Mutating a nanobody against NEDD8

The target is the ubiquitin-like protein NEDD8: MLIKVKTLTGKEIEIDIDPTDKIQRIKERVEEKEGIPPSQQRLIFGGKQMGDDKPASEYSIEGGSVLHLVLALRGGL

The starting nanobody, numbered sequentially along its chain, is: QVQLQESGGGLVQAGGSLRLSCVASGRTSSDLILVWFRQAPGKERKFVAAIDDDGTGYAESVKGRFTISRDNAKNTVHLQMNSLKPEDTAVYYCHSHNPFTFEGYWGKGTQVTVSS

This is the structural model for those sequences.
């Protein structure tokens, strides 16, 4: 399924994932496109921070969903 | 609603140093992440460094050469750039990022030119 990640510049990047893919895999795809290490990424959907080891389906992420990328310095959560 | 003004750009020889400043005014808060981006001619803006209350982050290409710091008393963020290379030539932009509202504001940029 195709999802979008809205980056710090306001650009939306498209990422193709399966509903069973972990959030960490989404961060790896973002690194490939944006150069931000996954450890410095926080992905937000529905106002929730998401756990790296959880599948996308746990957060009701579907085709056409828009995730927000923010920076998480020192991984403080 | 947040205004950002960069300064400290200029022409410098390779191996030299520059210190950039970004002054934030308006509706600032402790939740803001202050970010440096740079844009080389004909390229997209790329992440350089960021700072918030929890720490700092750097792009791999500048780690060990650039240091971001913050002076909270003056709402000012600095980027100390050491061991500059010609590939560091770019317009450097200050960006404020609110991780809760997703609002972002940009400064007008400051030119850094590194001659060989």
């Amino acid at each position: 399924m195709l999802i979008k990640v809205k980056t710090l510049t306001g650009k939306e990047i498209e990422i193709d994932i399966d509903p069973t893919d972990k959030i960490q895999r989404i961060k790896e795809r973002v690194e490939e496109k944006e150069g931000i290490p996954p450890s410095q990424q926080r992905l937000i959907f529905g106002g929730k921070q998401m756990g790296d080891d959880k599948p996308a389906s746990e957060y009701s992420i579907e085709g056409g969903s828009v995730l927000h990328l923010v920076l998480a310095l020192r991984g403080g959560l | 609603q947040v205004q950002l003004q960069e300064s400290g750009g200029g022409l410098v020889q390779a191996g030299g140093s520059l210190r950039l400043s970004c002054v934030a005014s308006g509706r600032t808060s402790s939740d803001l992440i202050l970010v440096w981006f740079r844009q080389a001619p004909g390229k997209e803006r790329k992440f350089v460094a960021a700072i918030d209350d929890d720490g700092t982050g750097y792009a791999e290409s500048v780690k060990g050469r650039f240091t971001i710091s913050r002076d909270n008393a003056k709402n000012t963020v600095h980027l100390q750039m050491n061991s500059l290379k010609p590939e560091d030539t770019a317009v450097y932009y200050c960006h404020s990022h609110n991780p809760f509202t997703f609002e972002g504001y940009w400064g007008k940029g400051t030119q850094v030119t590194v001659s060989s």

All structures and effects on binding described here come from computation rather than experiment.

1. The first mutant is D53E/G55L/Y58E, all in the nanobody's CDR2. D53 has no steady partner, G55 grazes target L73 and R74, and Y58 brushes target Q40. The combination is predicted to be beneficial and becomes the incumbent. L55 now rests against target L73 and R74, while E53 just reaches R74 and E58 stays peripheral. Elsewhere, nanobody V35 gains contact with target L71, and nanobody H95 loses a backbone hydrogen bond to target L8. Giving position 55 a nonpolar side chain plausibly helps, though no mutation is tested alone.

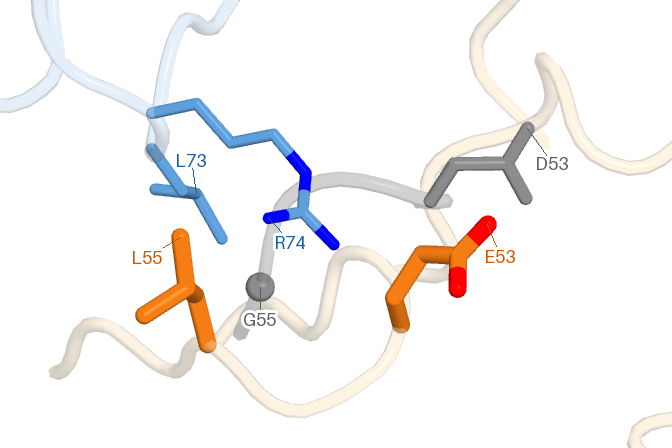
G55L and D53E beside target L73 and R74, with old side chains gray, new ones orange and target residues blue. Each close-up shows one of several predicted models, with close polar atoms joined by dashes; the description keeps to bonds found in a majority of the models.

2. L55V/E58Y/H97Y shortens the new leucine, restores the peripheral tyrosine and changes CDR3. There, H97 touches target L8, V70 and L71 and hydrogen-bonds to the L71 backbone. Predicted affinity is far lower, and no reliable binding arrangement emerges. H97Y is a reasonable suspect, since tyrosine is longer than histidine and is unlikely to reproduce its hydrogen bond.

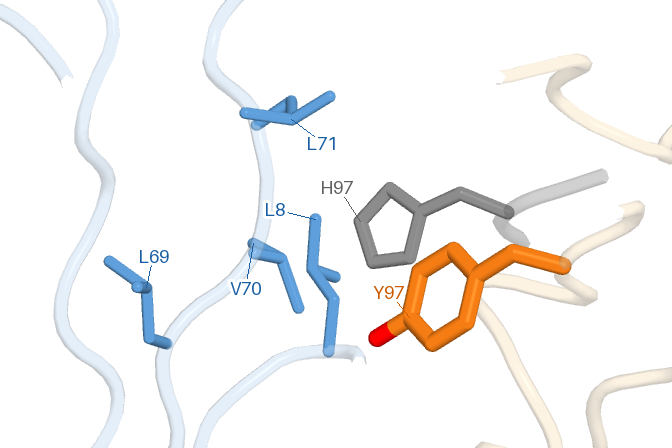
H97Y with target L8, V70 and L71.

3. I33L/I51F/L55V alters three hydrophobic residues. I33 in CDR1 lies against target L71, I51 skims target L73, and L55 covers target L73 and R74. This mutant is predicted to bind much more weakly, and its position on NEDD8 is uncertain. All three side chains stay nonpolar, so shape may be the difficulty.

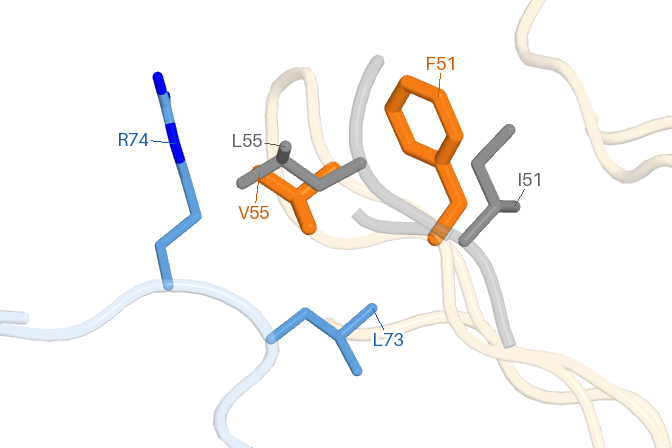
L55V and I51F near target L73 and R74.

4. A50E/D54K/E58L redistributes charge across CDR2. A50 lightly touches target L71 and L73, D54 grazes target R74, and E58 borders target P37 and Q40. The set is predicted to be strongly deleterious, leaving no dependable complex to inspect. A carboxylate beside two leucines and a lysine near an arginine could both be costly.

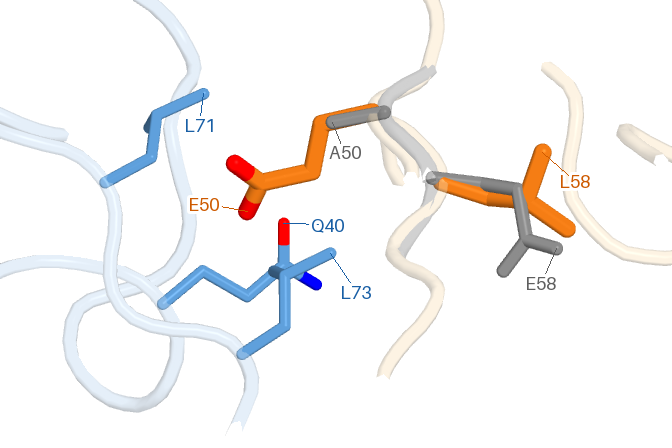
A50E and E58L, overlaid on the earlier design's pose, with target Q40, L71 and L73.

5. T56S/P99R changes a CDR2 threonine that brushes target L73 and a CDR3 proline that sits against target V70. Predicted affinity falls sharply, and the nanobody cannot be placed with confidence. P99R looks the more disruptive mutation, because it removes a backbone constraint and brings a charge to a hydrophobic surface.

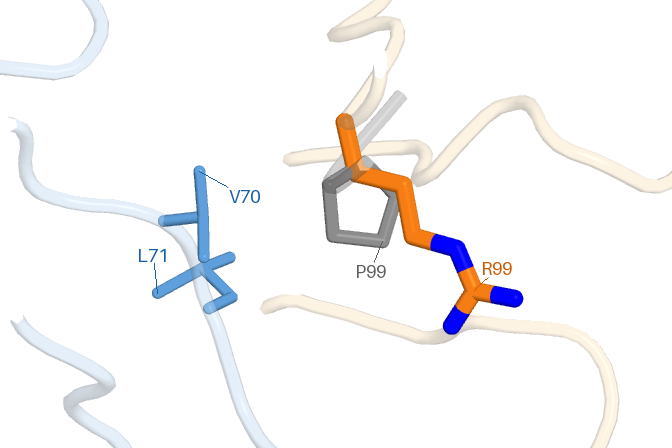
P99R beside target V70 and L71.

6. L55V/E58H revisits the leucine on target L73 and R74 and the glutamate at the edge of target P37 and Q40. The pair is predicted to be advantageous and becomes the incumbent. V55 keeps both contacts, H58 remains marginal, and nanobody F37 gains contact with target T9. These small differences do not clearly explain the gain. Valine is evidently acceptable at 55, which shifts suspicion in mutants 2 and 3 toward their other mutations.

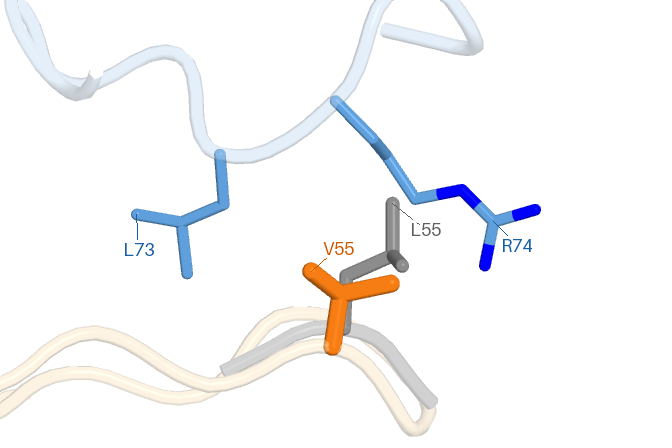
L55V with target L73 and R74.

7. Next comes A50P/D54I/G57D. In this incumbent, A50 contacts target L73, D54 has no consistent partner, and G57 lies at the fringe of target Q40 and L73. The mutations are predicted to be highly damaging, with no trustworthy pose. Proline may distort the strand leading into CDR2, and aspartate may crowd the space that glycine leaves open.

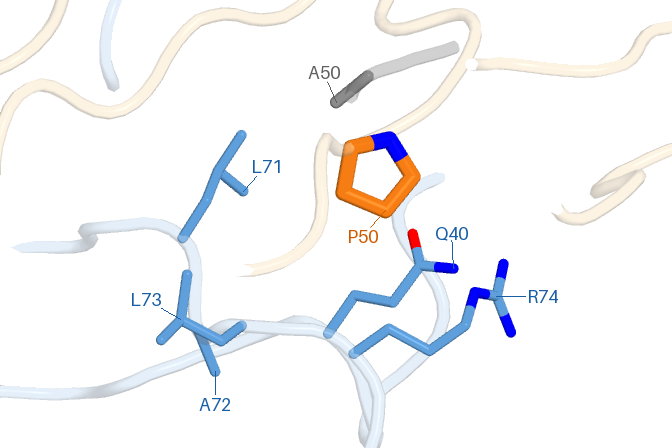
A50P with target Q40, L71, L73 and R74.

8. H97G/P99V/F102W replaces three CDR3 residues that meet at target V70. H97 also engages target L8 and L71, and F102 reaches target I44 and H68. The mutant is predicted to bind far more weakly and finds no convincing orientation. Losing the histidine side chain, loosening the loop and enlarging the aromatic ring could each spoil the fit.

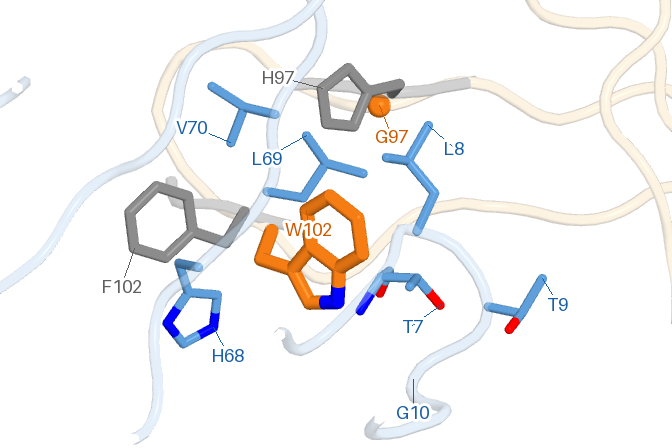
F102W and H97G, superimposed on the earlier design's pose, with target L8, H68 and V70.

9. T28I/H58Y/F102M spans all three CDRs. T28 makes no lasting contact, H58 skims target P37 and Q40, and F102 covers target I44, H68 and V70. Predicted affinity is much higher, making this the new incumbent. M102 keeps the same partners, I28 makes no steady contact, and Y58 stays peripheral. In the framework, K46 meets target E34, while F47 touches target G35 and forms a backbone-to-backbone hydrogen bond with E34. Nanobody E44 loses some packing with target K11. Flexible methionine may let the framework settle closer, although its contribution is not isolated. With Y58 also accepted, H97Y becomes the likeliest cause of the loss in mutant 2.

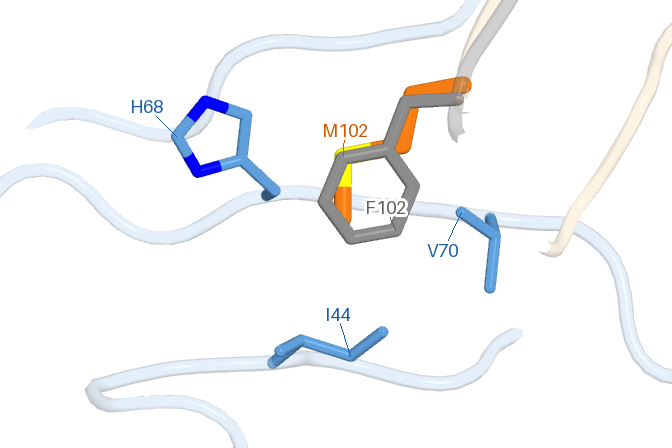
F102M against target I44, H68 and V70.

10. D52I/H97F makes two polar residues nonpolar. D52 lies along target L73 and forms a salt bridge with target R74, and H97 holds its hydrogen bond to the target L71 backbone. Together they are predicted to be severely deleterious, and the binding mode is unresolved. Neither new side chain can make the polar interaction it replaces, and extra hydrophobic surface apparently does not compensate.

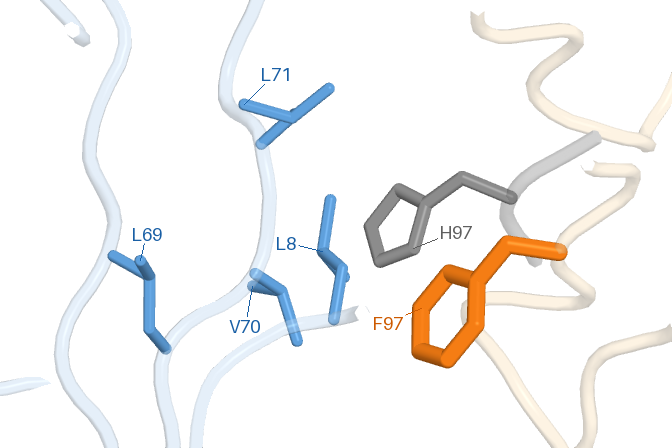
H97F with target L8, V70 and L71.

11. D52E/V55I/P99I lengthens two residues facing target L73 and R74 and replaces the proline on target V70. The mutant is predicted to bind much more weakly, with no well-defined complex. Glutamate keeps the charge but may misplace it, and isoleucine lacks proline's hold on the backbone. V55I seems less suspect, given that both leucine and valine fit there.

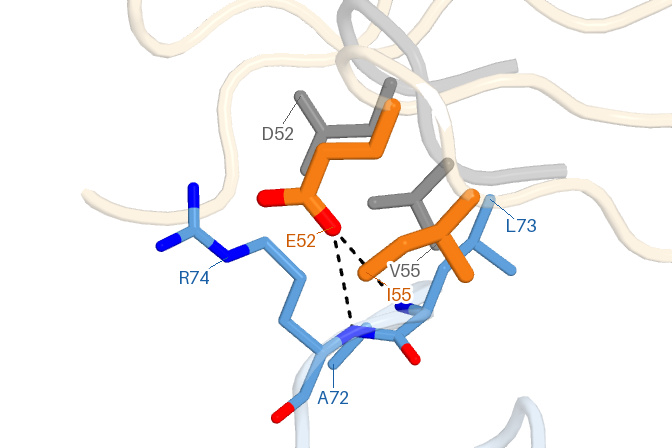
D52E and V55I beside target L73 and R74.

12. I51L/A59V changes two lightly engaged residues, I51 near target L73 and A59 near target G35 and P37. Predicted affinity is far lower. V59 now presses against target G35, and L51 remains marginal. Nanobody K46 and F47 lose their contacts with target E34 and G35, including the backbone hydrogen bond. Nanobody E44 and R45 gain contacts with target K11 and T9 respectively, but K46 ends up near the like-charged K11. The bulkier valine may push the framework out of place, though I51L could contribute.

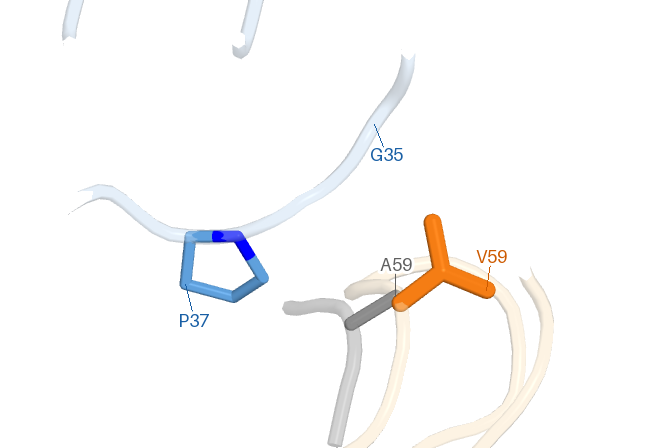
A59V with target G35 and P37.

13. I33R/G57Q/P99E puts charges where I33 meets target L71 and P99 meets target V70, and enlarges G57 beside target Q40 and L73. This is predicted to be very damaging, and no credible docked structure results. Burying charged groups against leucine and valine would probably cost favorable interactions with water.

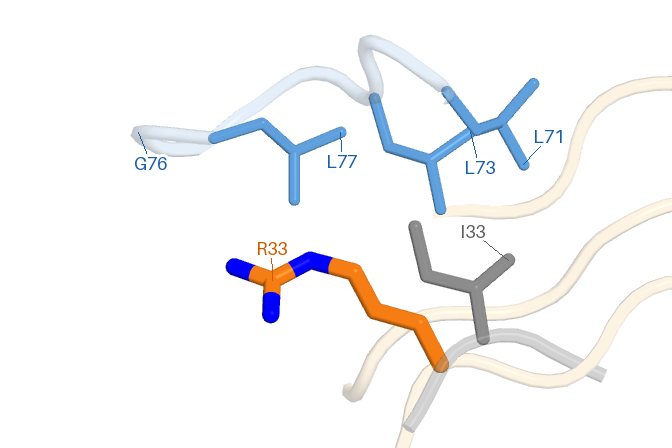
I33R near target L71, L73, G76 and L77.

14. I51L/G57L/P99Y alters I51 and G57, both on the margin of target L73, along with P99 on target V70. The mutant is predicted to bind far more weakly, and its placement is unreliable. Every replacement of P99, whether charged, aliphatic or aromatic, has accompanied a large loss. That suggests the proline ring matters, though it is never mutated alone.

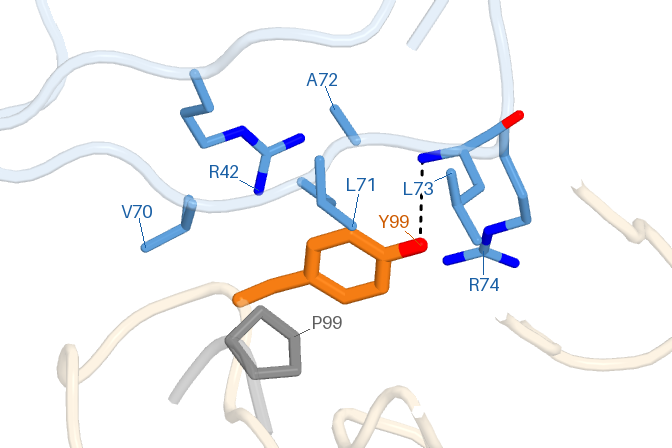
P99Y with target R42, V70, L71 and L73.

15. I51L/G57P leaves CDR3 intact and changes only the two residues skirting target L73, of which G57 also approaches target Q40. The pair is predicted to be strongly deleterious, again without a dependable pose. Their sparse contacts explain little. Both may instead support the shape of CDR2, which proline in place of glycine could readily disturb.

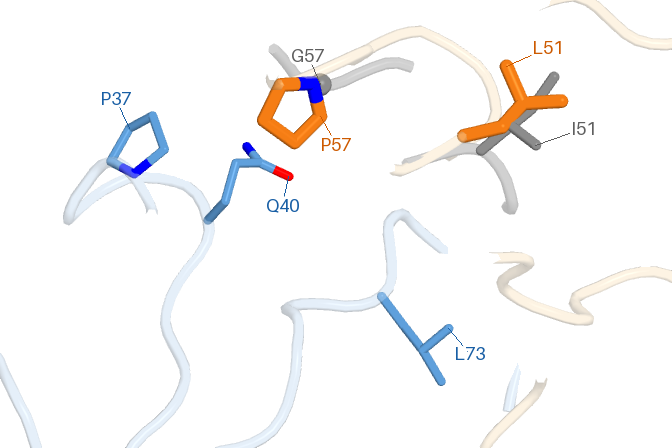
G57P and I51L near target P37, Q40 and L73.

16. I33F/D52N/Y58S changes the isoleucine on target L71, the aspartate paired with target R74, and the tyrosine bordering target P37 and Q40. Predicted affinity is much lower. F33 reaches both target L71 and L73, S58 makes a backbone hydrogen bond with target Q40, and nanobody F47 gains target L71. However, N52 only grazes target L73, both D52's and E53's salt bridges to target R74 disappear, and nanobody E44 approaches the like-charged target E34. The electrostatic losses plausibly outweigh the added contacts.

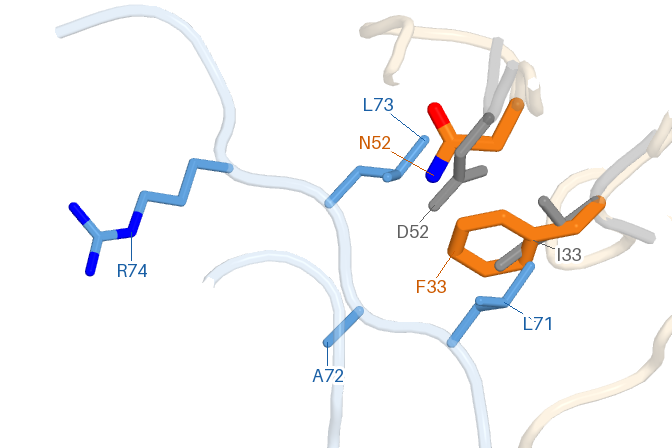
I33F and D52N with target L71, L73 and R74.

The best design is mutant 9, which differs from the start by T28I/D53E/G55V/F102M. It is predicted to bind far more tightly than the starting nanobody, with moderate confidence in the modelled interface.

Its sequence is: QVQLQESGGGLVQAGGSLRLSCVASGRISSDLILVWFRQAPGKERKFVAAIDEDVTGYAESVKGRFTISRDNAKNTVHLQMNSLKPEDTAVYYCHSHNPFTMEGYWGKGTQVTVSS

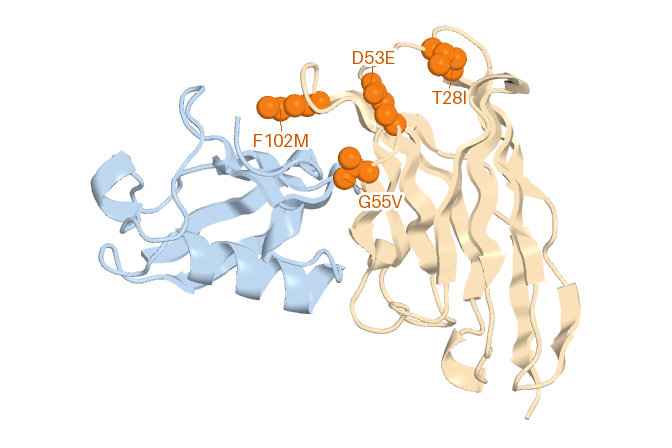
The final complex, with NEDD8 pale blue, the nanobody pale orange and side chains that differ from the start as orange spheres.

The predictions favor a binder that covers NEDD8's hydrophobic sheet with well-fitted side chains. Nanobody M102 lies over target I44, H68 and V70, P99 meets V70, and H97 combines nonpolar contact with a hydrogen bond to the target L71 backbone. Aliphatic I33 and V35 cover target L71, while aromatic F37 and W106 serve the target's L8–T9 loop.

At NEDD8's tail, the predictions favor a small residue at nanobody position 50 and an aliphatic one at 55 against target L73, with acidic D52 and E53 facing target R74. The framework adds a salt bridge from E44 to target K11, and K46 and F47 hydrogen-bond to the backbone of target K33 and E34. Position 58 is more permissive.

The predictions disfavor charges against the hydrophobic surface, loss of the acid at 52, added bulk at 57 or 59, and replacement of I33, I51, H97 or P99. Because mutations always come in groups, these preferences remain inferences about individual positions.